# Fitting a minibinder to a zebrafish CARD domain

The starting design is a helical minibinder of 84 residues that lays its third and fourth helices against the CARD domain of the zebrafish NACHT, LRR and PYD domains-containing protein 1 homolog.

Target: LIKSVENVDTVADKLLQKQIIHEQFYSEIIHHKSTSEESMRKICVIVRKGSAAVKEIFISILLQENPNLLNHLPSSD

Starting design: SNEAVYLEFIRELKIAARRNPRRRSIFERAVRFLERKLKKEPEMSGEEVLSALFNEISDGSPDAIFVFANAWKLMRKLEREAAQ

In silico complex, binder last:
């Protein structure tokens, strides 16, 4: 998660677009000087309360923004 | 069957734990959770399994995100293979 601040901002942007987070929470993420890890922790609290569909949207966004998350899985199975 | 998919899911997560010493403890936590869950609810959908796993391991840390992302992709792969 290099450039963690920019990556979290992009994740928050997309979560707002999908209406998973509301504008007040989004503003707190963008305005707050929290570390990327602190911001992601807050996002995960909201996502944990959401449905399975919310979790799938969240992980799809993360994979889009962090393609190296999957480099350990064997593709030859 | 769903149970066969879940057993293969757990087996693959154990392999992932061996291959990733940095995140091994989180993979192993996921495996222990899933083994208990399978015994209690063997007919859960993959969607429900992944949701429960998220709730168990995802705390926002990069390592937990890594483990969940890999588990998610693996389950989707196994579901595709089972559905063909």
């Amino acid at each position: 998660l290099i450039k963690s601040v920019e990556n979290v901002d992009t994740v928050a942007d997309k979560l707002l677009q999908k209406q998973i987070i509301h504008e007040q929470f989004y503003s707190e993420i963008i305005h707050h000087k929290s570390t990327s890890e602190e911001s992601m922790r807050k996002i995960c609290v909201i996502v944990r309360k959401g449905s399975a569909a919310v979790k799938e949207i969240f992980i799809s966004i993360l994979l889009q923004e962090n393609p190296n998350l999957l480099n350990h899985l064997p593709s030859s199975d | 069957s769903n149970e066969a998919v879940y057993l293969e899911f757990i087996r693959e997560l154990k392999i992932a734990a061996r291959r990733n010493p940095r995140r091994r403890s989180i993979f192993e936590r996921a495996v222990r959770f899933l083994e208990r869950k399978l015994k209690k609810e063997p007919e859960m959908s993959g969607e429900e399994v992944l949701s429960a796993l998220f709730n168990e391991i995802s705390d926002g840390s990069p390592d937990a995100i890594f483990v969940f992302a890999n588990a998610w992709k693996l389950m989707r792969k196994l579901e595709r293979e089972a559905a063909q």

Nothing here is measured: every structure and outcome is a computed prediction.

On binder helix 3, Phe54 nestles among target Cys44, Val47, Arg48, Lys55 and Phe58, while Ser51 hydrogen-bonds to target Lys55. Helix 4 covers a hydrophobic patch that includes target Ile59, Leu63, Leu69 and Leu70, and its Arg76 forms a salt bridge with target Glu56. All mutations are in the binder, each made on the best version so far, the working design.

## The loop and helix 4

Which way does predicted binding move with Gly60→Tyr and Arg76→Lys? Sharply downward. Tyr60 lies against target Arg41, Cys44 and Val45, where glycine hardly made contact, and Lys76 keeps the salt bridge. Hydrogen bonds to target Arg48 and Lys55 disappear, perhaps because the loop needs glycine's flexibility.

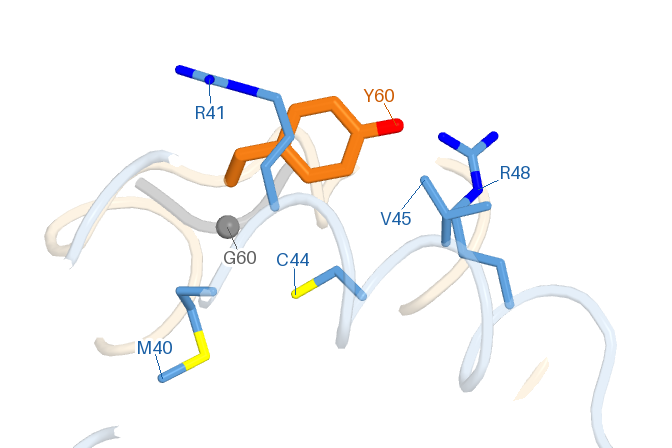
Gly60→Tyr, with the old residue gray, the new one orange and target residues, including Arg41, Cys44 and Val45, blue. In every panel, a dashed line is a polar contact in that particular model; the text goes by what most predictions agree on, which may be fewer bonds.

Up, down or flat: where do Val5→Ile, Lys40→Asn, Phe66→Ile and Trp72→Phe take modelled binding? Slightly down. Positions 5 and 40 make no lasting target contact. Ile66 loses target His72, and Phe72 trades target Leu63 for Glu56. The binder's Ser51 hydrogen bond and Arg76 salt bridge also go, which may explain the dip.

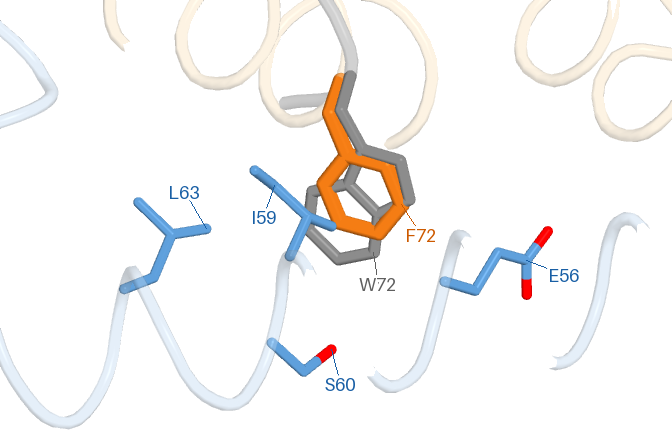
Trp72→Phe beside target Glu56, Ile59 and Leu63.

Is predicted binding lower or higher after Glu47→Tyr, Ala69→Val and Arg76→Gly? Lower. Tyr47 replaces a like-charge pairing with a hydrogen bond to target Glu56, but Gly76 gives up the salt bridge there. Val69 leaves target Ile59 for Leu63 and Leu70, and its bulk may be why neighboring binder Asn70 loses contacts.

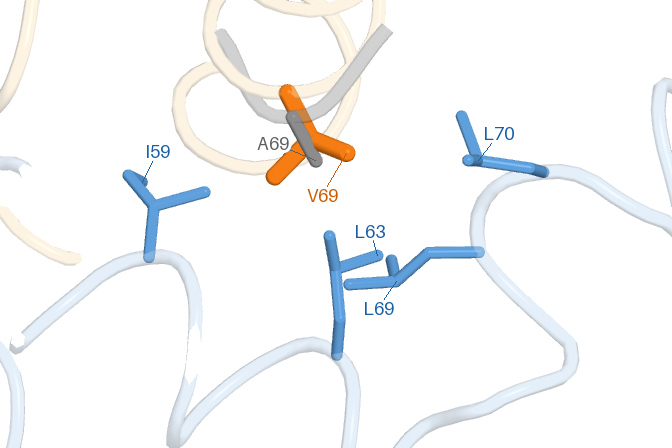
Ala69→Val among target Ile59, Leu63, Leu69 and Leu70.

Do Phe66→Ile and Trp72→Tyr strengthen or weaken the modelled complex? They do neither. Ile66 keeps target Leu69 and His72, while Tyr72 lets go of target Leu63 and hydrogen-bonds to Glu56. Both sites seem to tolerate somewhat smaller side chains.

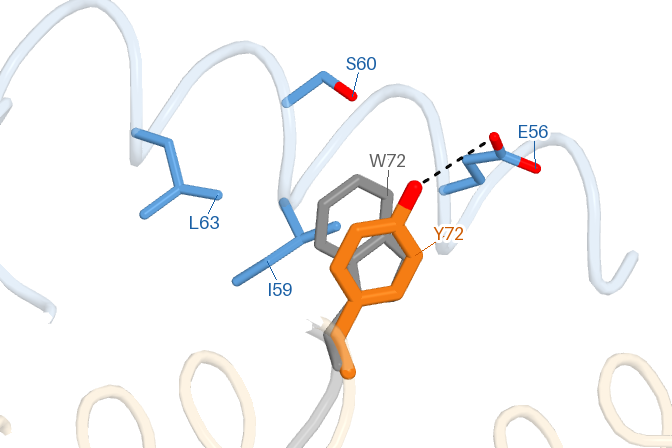
Trp72→Tyr near target Glu56, Ile59 and Leu63.

Is a variant with Asn70→Leu and Trp72→Tyr predicted to be at least as good as the working design? Yes, and it surpasses it, so both mutations carry forward. Asn70's hydrogen bonds to target Leu69 and His72 give way to a leucine that only grazes the surface, while Tyr72 touches target Glu56, Ile59 and Leu63. Binder Phe66 and Lys73 pick up target leucines, so the patch may suit a less polar partner.

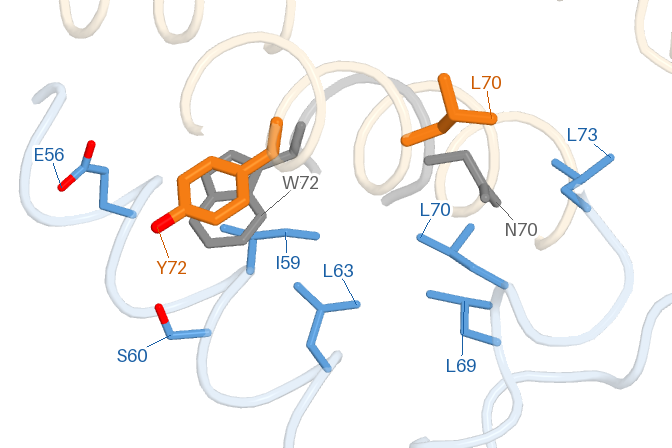
Trp72→Tyr and Asn70→Leu facing target Glu56, Ile59, Leu63, Leu70 and Leu73.

## Helix 3 and the ring at position 72

Say we introduce Glu47→Ser, Phe54→Leu and Arg80→Asn: gain, loss or no real change? A large predicted loss. The binder cannot be placed reliably, leaving no new contacts to read. Arg80 had no stable target contact and Glu47 sat near a like charge, so losing the well-surrounded Phe54 ring is the likeliest cause.

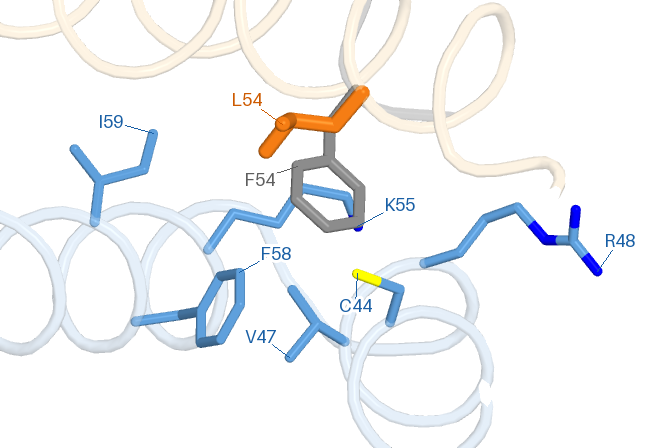
Phe54→Leu with target Cys44, Val47, Arg48, Lys55 and Phe58.

In which direction do Leu70→Tyr and Tyr72→Phe move computed binding? It stays essentially flat. Tyr70 settles against target Leu73, and Phe72 keeps the same neighbors without a hydroxyl. Binder Arg76 loses its salt bridge, possibly offsetting the added packing.

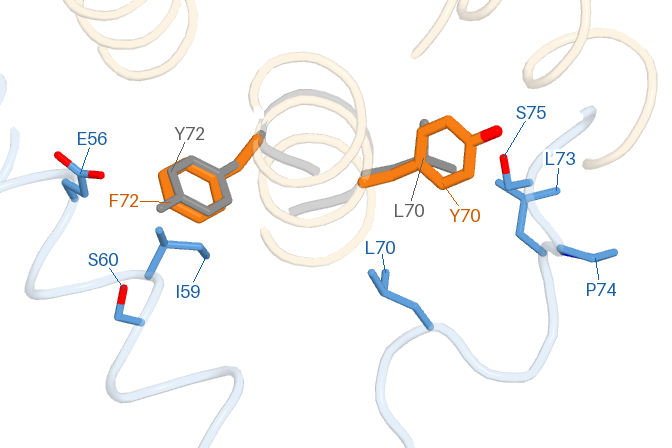
Tyr72→Phe and Leu70→Tyr alongside target Glu56, Ile59, Leu73 and Pro74.

Is expected binding up, down or flat with Ser58→Met and Tyr72→Phe? Far down. Met58 reaches target Cys44, but the binder shifts: Phe72 leaves target Glu56 and Ile59 for Leu70, and binder Ser51 and Asn55 lose their hydrogen bonds to target Lys55. The displacement may matter more than either side chain alone.

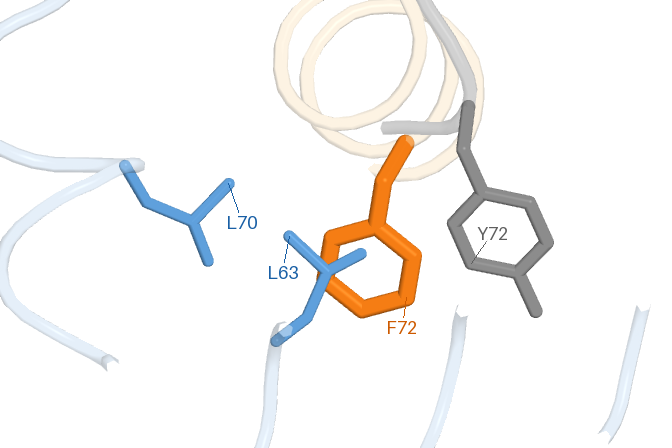
Tyr72→Phe near target Leu63 and Leu70, with the old binder laid onto the new pose.

Do Asn55→Asp and Tyr72→Phe leave predicted affinity lower or higher? Much lower. Asp55 forms a salt bridge with target Lys55, but the pose moves again. Binder Ser51 releases that lysine and Ser58 loses its backbone hydrogen bond to target Arg48, losses the new charge pair apparently cannot repay.

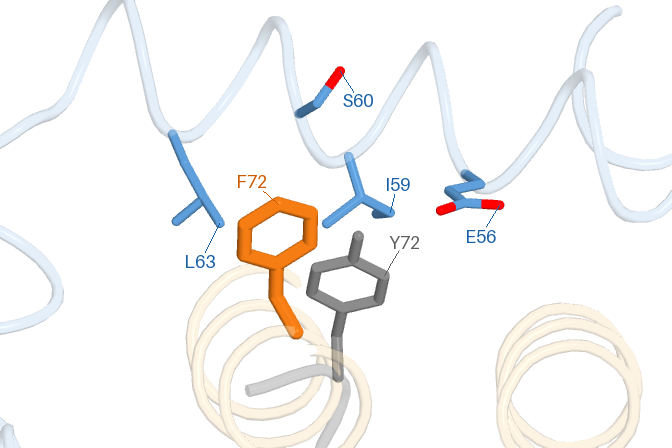
Tyr72→Phe against target Glu56, Ile59, Ser60 and Leu63.

## Charged positions and their neighbors

Is the modelled complex stronger or weaker with Asn55→Asp, Lys73→Val and Arg76→Lys? Neither, to any real degree. Asp55 again pairs with target Lys55, Lys76 preserves the bridge to target Glu56, and Val73 keeps target Leu70 while dropping Leu63. These look like roughly even exchanges.

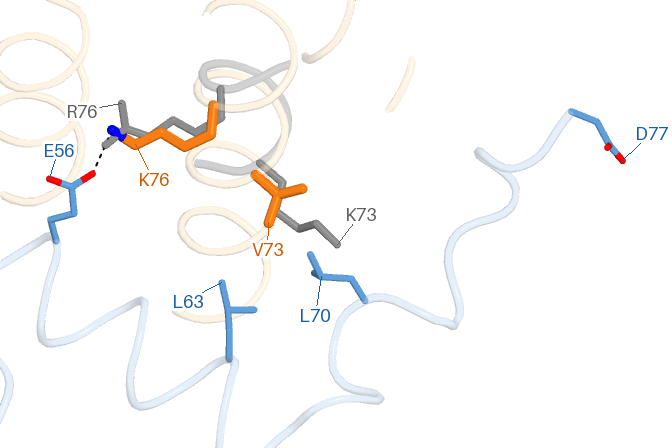
Lys73→Val and Arg76→Lys with target Glu56, Leu63 and Leu70.

Does a design with Glu47→Ser, Phe66→Val, Tyr72→Phe and Lys73→Val clear the bar set by the working design? Yes, by a slight predicted margin, and all four mutations are kept. Ser47 removes a negative charge near target Glu56, plausibly easing repulsion. Val66 touches target Leu69 instead of Leu70 and Leu73, while Phe72 and Val73 stay on the hydrophobic patch but lose target Leu63.

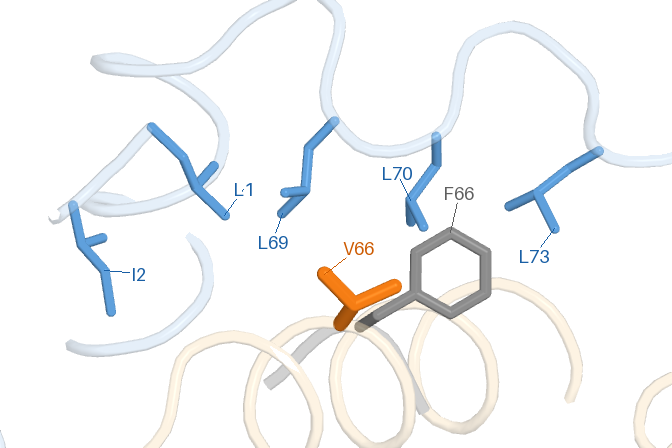
Phe66→Val near target Leu69, Leu70 and Leu73.

Suppose we make Asn55→Phe, Phe68→Met, Ala69→Leu and Lys77→His: does computed binding gain, lose or hold? It loses heavily. Leu69 contacts much more of the hydrophobic patch than alanine did, Met68 only brushes target Ile59, and His77 meets the target's tail. Phe55 cannot hydrogen-bond to target Lys55, and binder Ser51 loses its bond too. Extra packing seems a poor substitute for those links.

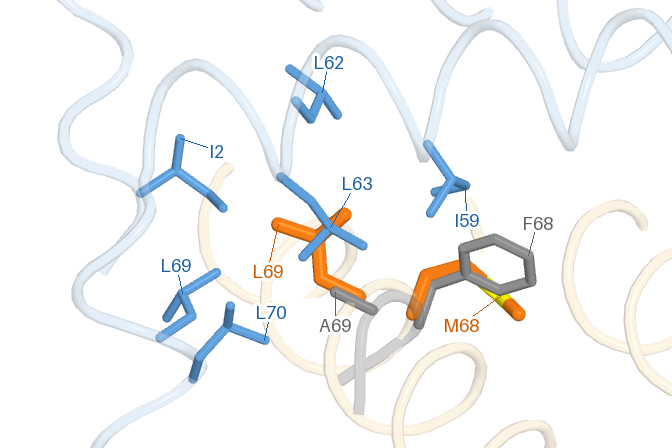
Ala69→Leu and Phe68→Met among target Ile59, Leu62, Leu63 and Leu69.

## From target Arg48 to the leucine patch

Where does predicted binding go with Ser51→Gln and Ser58→Glu? Steeply downward. Glu58 adds a salt bridge to target Arg48, but the longer Gln51 hydrogen-bonds to the backbone of target Ala52 instead of to Lys55. Binder Asn55 also loses its bond to that lysine, again suggesting that this anchor matters.

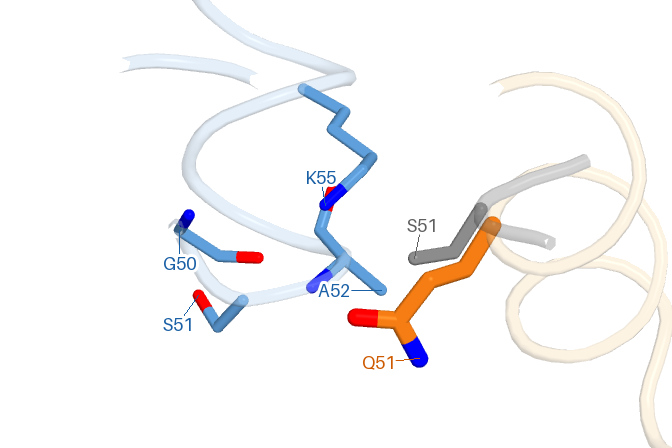
Ser51→Gln beside target Ala52 and Lys55.

After Ser58→Met, Phe68→Met and Leu70→Tyr, is expected affinity lower or higher? Higher, and this becomes the working design. Met58 keeps the backbone hydrogen bond to target Arg48 and adds packing against Cys44 and Phe58. Met68 holds target Ile59, and Tyr70 extends from target Leu73 to Pro74. Each mutation has appeared in a design that did not improve, so the benefit probably depends on the combination or the background.

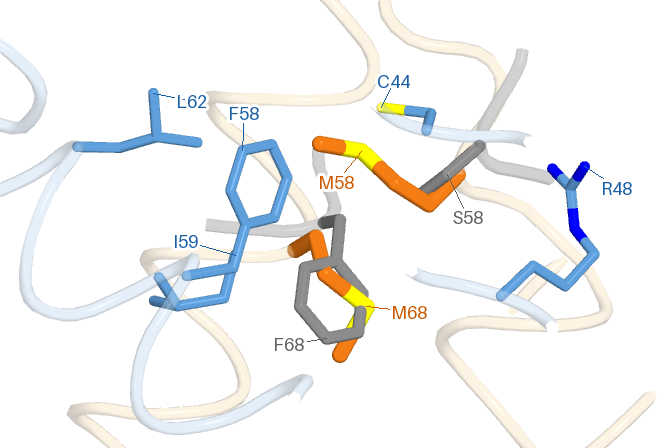
Ser58→Met and Phe68→Met with target Cys44, Arg48, Phe58 and Ile59.

Do Tyr70→Phe and Val73→Gln tighten or loosen the predicted complex? Neither, and the working design stands. Phe70 keeps target Leu73 and Pro74, suggesting that the hydroxyl is dispensable. Gln73 adds contact with target Leu63 to no evident benefit.

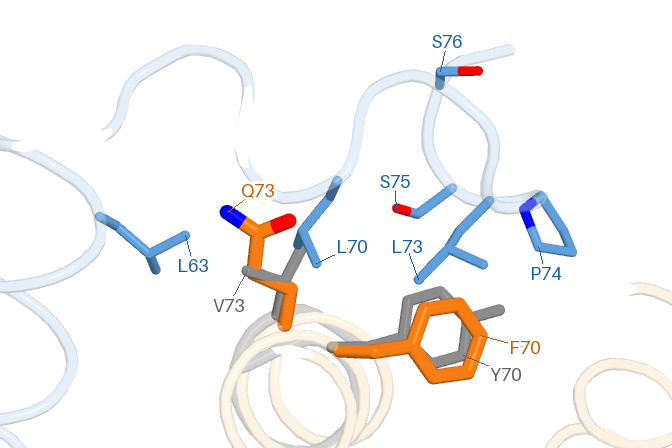
Tyr70→Phe and Val73→Gln facing target Leu63, Leu70, Leu73 and Pro74.

Can a design with Glu41→Asp, Asn55→Asp and Ala69→Met match the working design? No, its predicted binding falls short. Position 41 stays off the interface, and Asp55 trades its hydrogen bond to target Lys55 for a salt bridge while leaving Arg48. Met69 adds target Leu62 and Leu69, but binder Ala16, Phe27 and Phe54 lose contacts, as though its bulk props the surfaces apart.

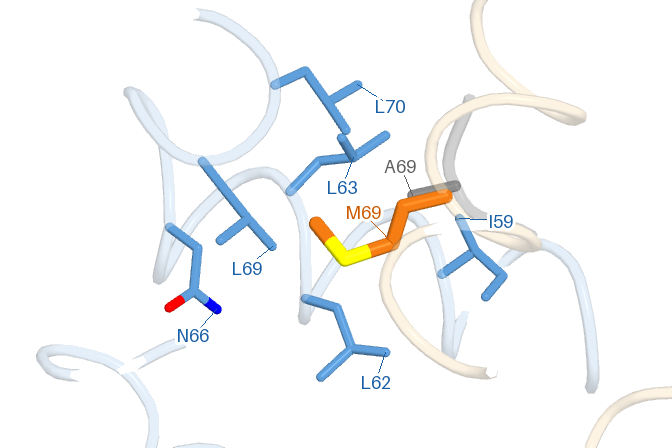
Ala69→Met among target Leu62, Leu63 and Leu69.

## The whole interface

The best design overall carries Glu47→Ser, Ser58→Met, Phe66→Val, Phe68→Met, Asn70→Tyr, Trp72→Phe and Lys73→Val. It is predicted to bind far better than the start, with a confidently modelled interface.

Its sequence: SNEAVYLEFIRELKIAARRNPRRRSIFERAVRFLERKLKKEPEMSGSEVLSALFNEIMDGSPDAIVVMAYAFVLMRKLEREAAQ

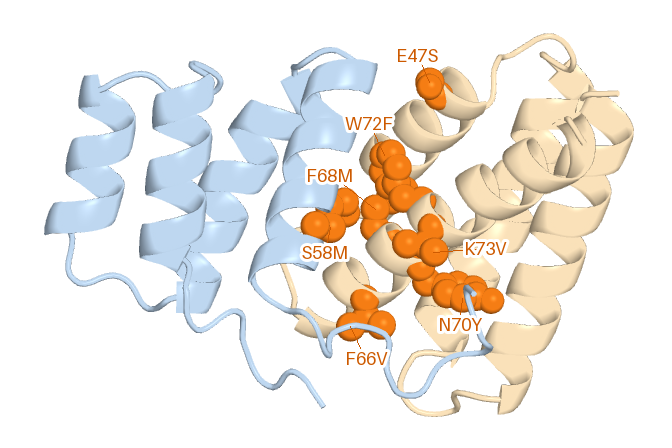
The final complex, with the target pale blue, the binder pale orange and side chains that differ from the start as orange spheres.

Because the mutations come in groups, preferences at single positions are inferences. On binder helix 3, the predictions favor an aromatic Phe54 beside target Phe58, with small, polar Ser51 and Asn55 holding target Lys55. Every design that loses the hydrogen bond from position 51 to that lysine fares worse. In the loop, they favor Gly60 and, provided the pose holds, a flexible, hydrophobic Met58.

On helix 4, they favor a nonpolar face of Ile65, Val66, Met68 and Val73 around a small Ala69. Beside it belong a ring at 70 over target Leu73 and Pro74, another at 72 against target Ile59, and a positive charge at 76 for target Glu56.

The changes to avoid, by these predictions, are shrinking binder Phe54, lengthening Ser51, adding bulk at 60 or 69, and gaining a new contact at the expense of the hold on target Lys55.